A tryptophan sits immediately ahead of the two active-site cysteines of thioredoxin, a small redox protein. The target here was a thioredoxin from Eubacteriales, and the binder was an antibody Fv facing that tryptophan and the methionine-rich surface beside it. All structures were modelled, and every gain, loss or tie below is a computed estimate rather than a measurement.

Target sequence: MIEEIKNSEEFENEIKSNAIVFADFYATWCMPCKMMSGIIDEIAKEHQEVKFIKIDVDQNTELAIKYNVMSIPTMIIFKNGNTSKTFIGVTDKSEIIAEF

Starting design: VH: QVQLVQSGPEVKKPGASVKVSCKASGYTSTPDLDSWVRQAPGQGLEWLGWIFPLLGLINYAQKFQGRVTMTTDTSTSTASMELRSLRSDDTAVYYCARQRIEEVKINPHDDPDYDIPWGQGTLVTVSS VL: DIQMTQSPVSLSASVGDRVTITCRASQSIKIKLNWYQQKPGRAPKLLIYYGSNLKTGGPSRFSGRGSETEFSLTISSLQPEDFATYYCQQDFDLVFTFGQGTKLEIK

Modelled complex:
Amino acid sequence: MIEEIKNSEEFENEIKSNAIVFADFYATWCMPCKMMSGIIDEIAKEHQEVKFIKIDVDQNTELAIKYNVMSIPTMIIFKNGNTSKTFIGVTDKSEIIAEF
Amino acid sequence: QVQLVQSGPEVKKPGASVKVSCKASGYTSTPDLDSWVRQAPGQGLEWLGWIFPLLGLINYAQKFQGRVTMTTDTSTSTASMELRSLRSDDTAVYYCARQRIEEVKINPHDDPDYDIPWGQGTLVTVSS
Amino acid sequence: DIQMTQSPVSLSASVGDRVTITCRASQSIKIKLNWYQQKPGRAPKLLIYYGSNLKTGGPSRFSGRGSETEFSLTISSLQPEDFATYYCQQDFDLVFTFGQGTKLEIK
């Protein structure tokens, strides 16, 4: 299950508490985000070592600004609290897994 | 500047199949979402489905499920739509349209070149 | 499927008139509404995207408004070349749907 982030405090806690975090920045009106969500669900089932979170940019404007998210989907992998890789736009499953 | 060029008109008998192709010229790098839409004489626009090869996704309109197949050939930037078991009420102009959807700008003003180009249309006539 | 209902079905107006065409969605589509112009014998052509954004190079007399379920297309000063059929279309849902069209005739 991919956890919905409600505010910046929750986001920072997840980044600090988990060795690998996959963060999906999305919006409910974003068609490529909807297409991507099914693939992200598959990856989450296969990779229990990674914490998966999702951030609605319309409800978390501060986080979108902080990470310079101007396009969606934008997916960011954090390792030990630091940004490791950023994917902008629809991204193939194997490319994502390669960066864990 | 993507231009979509479709294959020429077709005349078919009921029960036959037709394959309409749509090729991008003025090439861009990644295949986008390709939609197929038809317009019967004097009628409005009717969506048949789309194909999105980047994620291997296809979505057919329920009315055409089982009769339509959409494919792409990324090496030639060509999309194709095959409609089977043709009936006289399948007589229409068939259009392809290509839409960039790999990413969406949160602010639409940040995407001033956004466009959904359409092919010129392919008339398919089904007559007995 | 999300039903798109256009009004009016047809409209006659004079050069210079201000005309407004409306499009209503059966459920919220946020801002994911396109307007197309189709002239006889030609393919539809994108005019407005995301409800209100005029395509680059489009005539400034065209504007779009609305969100959620209610949208409109306005031509501020009608020109002879605006004779066409106008379609709204939603791409909020994975099943795309079109309005039935509005035929605009110039008096």

Numbering is sequential along each chain rather than by an antibody scheme, and residues without a heavy-chain or light-chain label belong to the target. At the start, the light chain lay against Trp29 and Met31, CDR-H2 covered Met35 and Val90, and CDR-H3 made backbone hydrogen bonds to Met70, Ile72 and Val90. Each mutant was compared with the parent, the best design up to that point.

The first mutant had valine in place of heavy-chain Leu55, which touched Met35, Ile39 and Val90, and phenylalanine in place of heavy-chain Val104, which nestled among Trp29, Cys30, Pro32 and Ile72. It ranked lower than the parent. The shorter valine no longer reached Met35, and the phenylalanine kept the backbone bond but lost packing against Cys30 and Ile72. The ring may have been too bulky for that hollow, though either change could have been responsible.

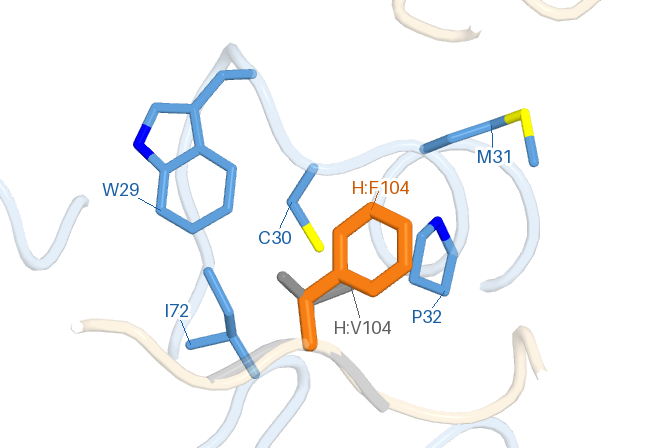
Phenylalanine in place of heavy-chain Val104 near Trp29, Cys30, Pro32 and Ile72, with the old side chain gray, the new one orange and target residues blue. The close-ups each come from a single predicted structure, whose polar contacts are dashed; the text goes by what most predictions agree on, which may be fewer bonds.

Next came phenylalanine in place of heavy-chain Leu54, which rested on Val90, and aspartate in place of heavy-chain Glu103, which hydrogen-bonded to Ser71. This mutant scored above the parent, and both changes were kept. The ring spanned Val90 and Thr91, while the aspartate preserved the Ser71 bond. Heavy-chain Pro31 and Leu33 also came against Val90 and Met35, although heavy-chain Leu55 left Ile39. Broader nonpolar coverage plausibly helped, but neither change was tested alone.

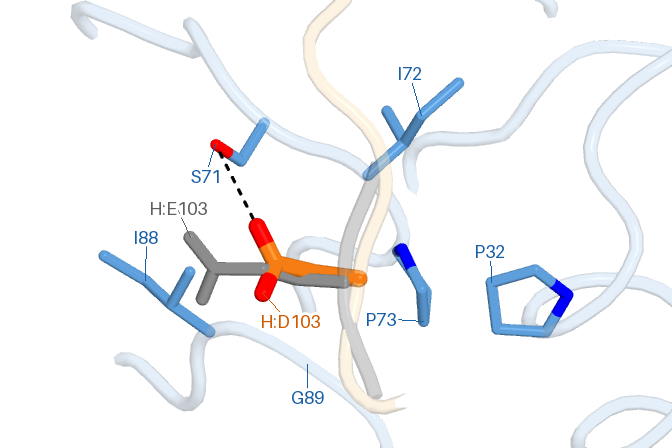
Aspartate in place of heavy-chain Glu103, with Ser71, Ile72, Pro73 and Gly89.

One mutant combined asparagine in place of heavy-chain Phe54, valine in place of heavy-chain Ile106 and tyrosine in place of light-chain Leu94. The old residues covered, respectively, Val90 and Thr91; Val57 and the Val69–Ile72 loop; and Met31, Lys34 and Met35. It ranked far lower. The valine and tyrosine held their contacts, the tyrosine adding a hydrogen bond to the Lys34 backbone, but the asparagine only grazed Val90 and Asp92. Trading a ring for a small polar group on this nonpolar patch was the likeliest cost.

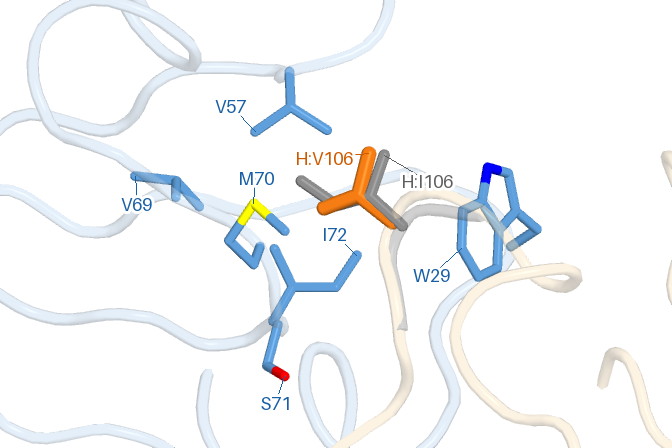
Valine in place of heavy-chain Ile106, with Val57, Val69, Met70 and Ile72.

Phenylalanine was then put in place of light-chain Ile31, which had no steady contact with the target. The change was predicted to improve binding and was carried forward. The ring lay against Trp29, and neighboring light-chain Lys32 gained a hydrogen bond to the Trp29 backbone. An aromatic partner probably suited the broad face of the indole.

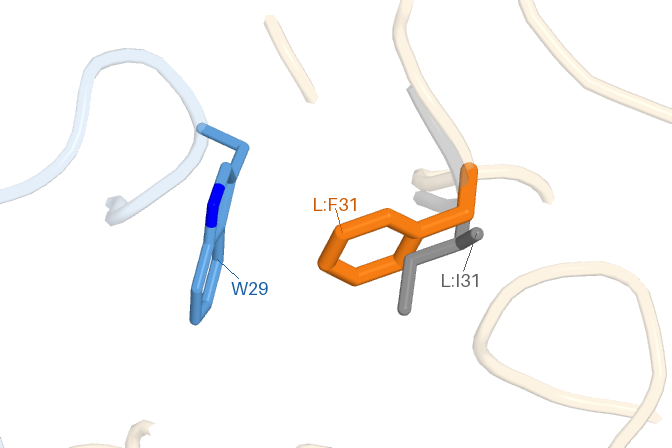
Phenylalanine in place of light-chain Ile31, beside Trp29.

Tryptophan in place of light-chain Phe31 enlarged the ring that touched Trp29. The mutant scored below the parent. Contact with Trp29 remained, but the hydrogen bond from light-chain Lys32 disappeared, suggesting that the bigger ring disturbed the loop's fit.

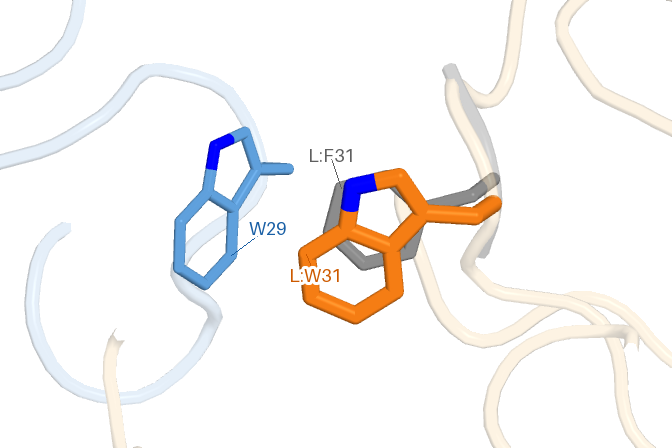
Tryptophan in place of light-chain Phe31, beside Trp29.

Arginine in place of heavy-chain Glu102, whose backbone bonded to Val90, was paired with valine in place of heavy-chain Ile106, on Val57 and the Val69–Ile72 loop. The mutant ranked level with the parent and was not kept. The arginine added contact with Gly89, and the valine matched the isoleucine's contacts. The charge reversal was probably tolerated because this position held the target through its backbone.

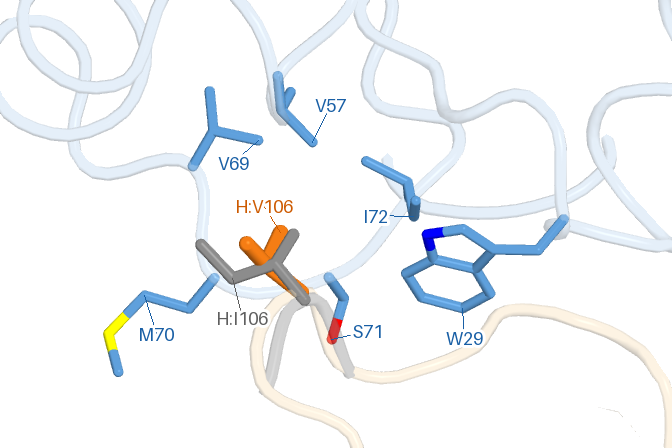
Valine in place of heavy-chain Ile106, near Val57 and the Val69–Ile72 loop.

Another mutant carried leucine in place of heavy-chain Trp50, which lay on Met35; tyrosine in place of heavy-chain Asp103, the partner of Ser71; and tyrosine in place of light-chain Asp91, which touched Met31. It was predicted to impair binding greatly. The leucine fell away from the target, the heavy-chain tyrosine touched Ser71 without bonding to it, and the light-chain tyrosine hardly met Met31. Light-chain Phe31 also left Trp29. Thinner packing around the methionines probably contributed, but the losses could not be separated.

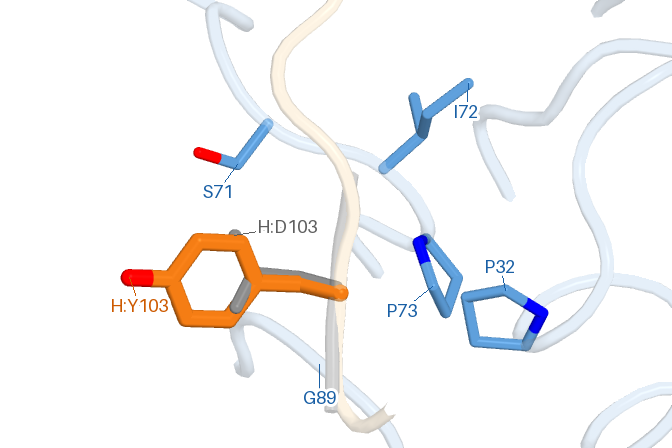
Tyrosine in place of heavy-chain Asp103, with Ser71, Ile72, Pro73 and Gly89.

Serine in place of light-chain Lys30, which leaned on Trp29, was tried with valine in place of heavy-chain Ile106, on Val57 and the adjoining loop. The pair scored about the same as the parent, which was retained. The serine merely brushed Trp29 and the valine lost Ile72, so neither of those contacts appeared essential.

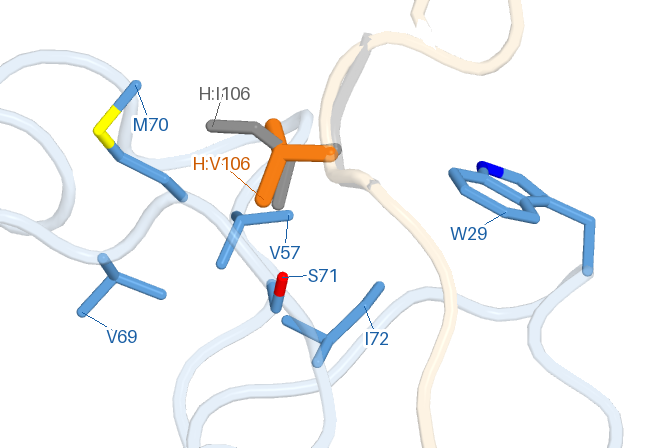
Valine in place of heavy-chain Ile106, with Val57, Met70, Ser71 and Ile72.

Valine in place of heavy-chain Ile106, at the same Val57 patch, was then tested alone. The ranking hardly moved, and isoleucine stayed. Ile72 slipped out of reach, but the other packing and the Met70 backbone bond survived. Either branched side chain seemed sufficient, so the valine was unlikely to explain the earlier steep drop.

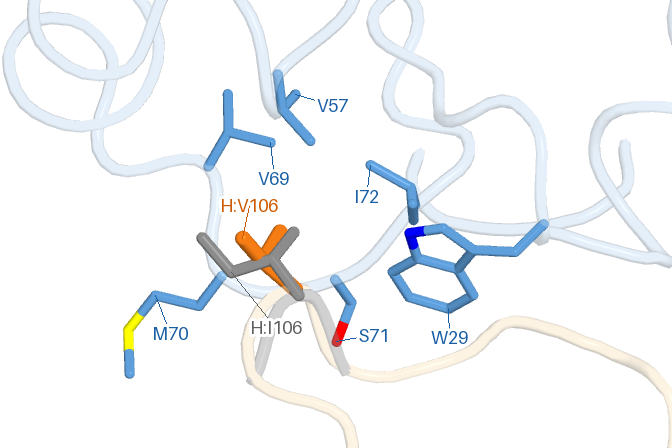
Valine in place of heavy-chain Ile106, with Trp29, Val57, Val69 and Met70.

Glutamate went in place of heavy-chain Asp113, a CDR-H3 residue without steady target contact. Predicted binding was essentially unchanged, and the parent stood. The glutamate also stayed clear of the target, which presumably left its extra length with nothing to do.

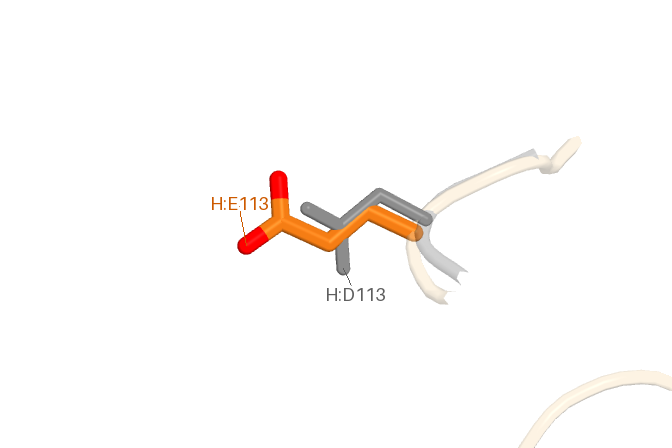
Glutamate in place of heavy-chain Asp113, with no target residue close enough to draw.

A further mutant had arginine in place of heavy-chain Glu102, at Val90; proline in place of heavy-chain Lys105, which skimmed Trp29, Met70 and Ser71; and glutamate in place of light-chain Phe92. That phenylalanine touched Thr28 and Trp29, and its backbone bonded to Lys34. The mutant ranked higher and became the parent. The glutamate gave up the ring's packing but kept the backbone bond and formed a salt bridge with Lys34, which light-chain Lys32 now also approached despite their like charges. The arginine again reached Gly89, and the proline made only light contact. Since the arginine had appeared in a neutral mutant, the salt bridge or a stiffer CDR-H3 seemed the likelier benefit, though neither was isolated.

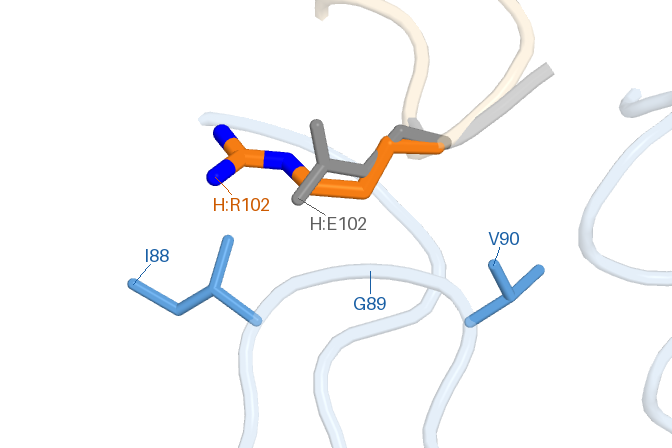
Arginine in place of heavy-chain Glu102, with Ile88, Gly89 and Val90.

Proline was put in place of heavy-chain Arg102, which touched Gly89 and bonded to the Val90 backbone. This mutant tied with the parent, and arginine was retained. The backbone bond persisted while nearby contacts shuffled, including loss of the bond between heavy-chain Asp103 and Ser71. With glutamate, arginine and proline all tolerated, the side chain here appeared to matter little.

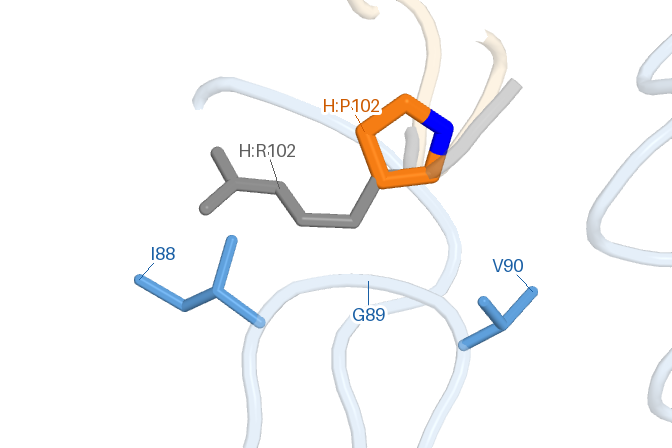
Proline in place of heavy-chain Arg102, with Ile88, Gly89 and Val90.

Asparagine in place of light-chain Asp91, on Met31, was combined with histidine in place of light-chain Leu94, on Met31, Lys34 and Met35. The result scored far below the parent. The asparagine scarcely reached Met31, the histidine kept only Lys34, and light-chain Phe96 lost Met31 as well. Uncovering the nonpolar methionine side chains was the probable cause.

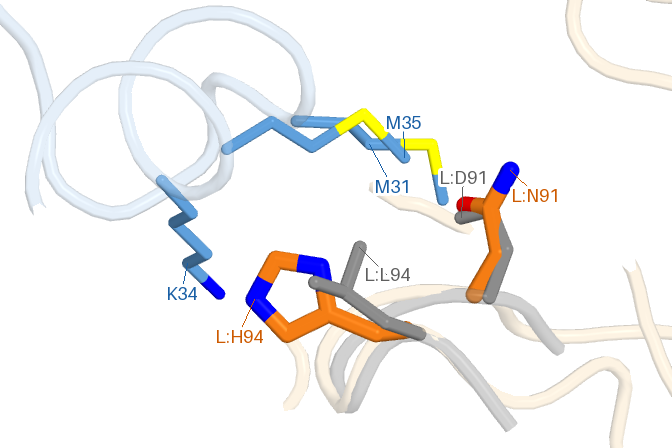
Histidine in place of light-chain Leu94 and asparagine in place of light-chain Asp91, with Met31, Lys34 and Met35.

Leucine in place of heavy-chain Phe54, on Val90 and Thr91, came with tryptophan in place of heavy-chain Ile106, on Val57, Val69 and Met70, and tyrosine in place of light-chain Leu94, on Met31, Lys34 and Met35. Together they were predicted to impair binding severely. The leucine lost Thr91, and the tyrosine lost Met35 while bonding to the Lys34 backbone. The tryptophan swung from Val69 toward Thr61, Ala64 and Ile65 and hydrogen-bonded to Asp58. It may have been too large for the original spot, but all the changes remained suspects.

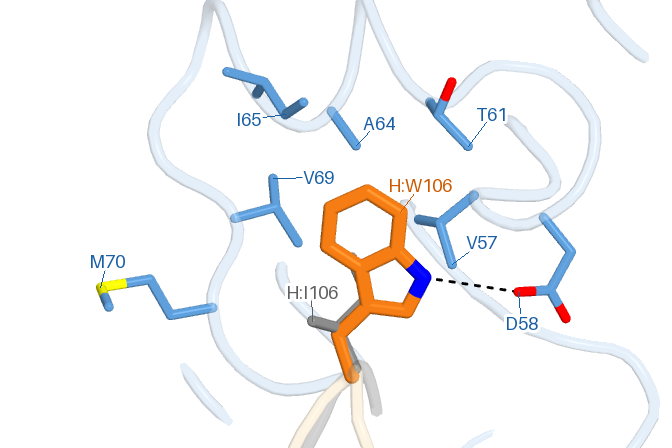
Tryptophan in place of heavy-chain Ile106, with Val57, Asp58, Thr61, Ala64 and Ile65.

Methionine in place of heavy-chain Leu55, which touched Met35, Met36 and Val90, was joined by aspartate in place of heavy-chain Pro108 and tyrosine in place of light-chain Phe31, both of which had flanked Trp29. The mutant ranked much lower. The methionine touched only Ile39, and neither the aspartate nor the tyrosine held steady contact. Losing cover on both Trp29 and Met35 likely accounted for the drop.

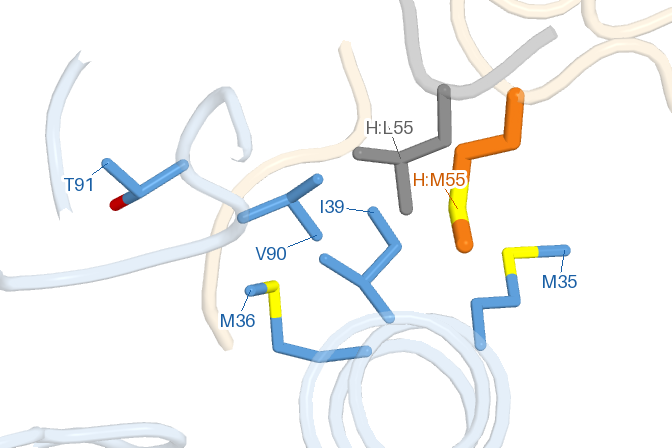
Methionine in place of heavy-chain Leu55, with Met35, Met36, Ile39 and Val90.

The best design overall ranked far higher than the start and had a confidently predicted interface. It carried heavy-chain Phe54, Arg102, Asp103 and Pro105, with light-chain Phe31 and Glu92.

Final design: VH: QVQLVQSGPEVKKPGASVKVSCKASGYTSTPDLDSWVRQAPGQGLEWLGWIFPFLGLINYAQKFQGRVTMTTDTSTSTASMELRSLRSDDTAVYYCARQRIRDVPINPHDDPDYDIPWGQGTLVTVSS VL: DIQMTQSPVSLSASVGDRVTITCRASQSIKFKLNWYQQKPGRAPKLLIYYGSNLKTGGPSRFSGRGSETEFSLTISSLQPEDFATYYCQQDEDLVFTFGQGTKLEIK

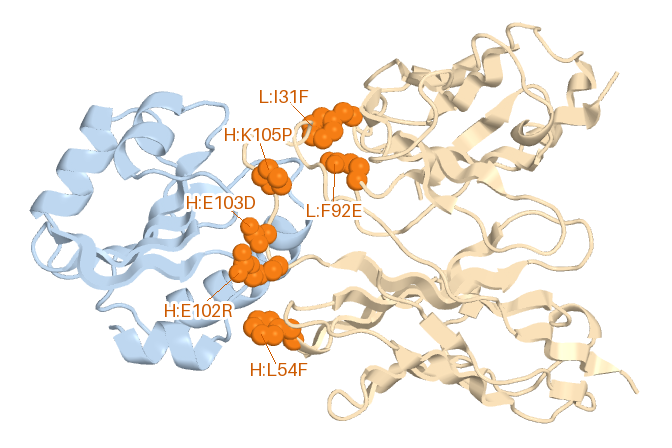
The whole final complex, with the target pale blue, the binder pale orange and side chains that differ from the start as orange spheres.

For this target, the predictions favored closely fitted nonpolar cover over Trp29, Met31, Met35 and Val90. The clearest preference was phenylalanine at light-chain position 31, which outranked both isoleucine and tryptophan. On evidence from combined changes, they also favored tryptophan, phenylalanine and leucine at heavy-chain positions 50, 54 and 55, leucine at light-chain position 94, aspartate at light-chain position 91, and an acid at light-chain position 92 facing Lys34. The best-ranked CDR-H3 kept its backbone bonds to Val90, Ile72 and Met70, with a short acid at position 103, compact branched side chains at 104 and 106, and latitude at 102. The predictions argued against large rings at those compact positions and against changes that uncovered the methionines, Val90 or Trp29, even when a new hydrogen bond came in exchange.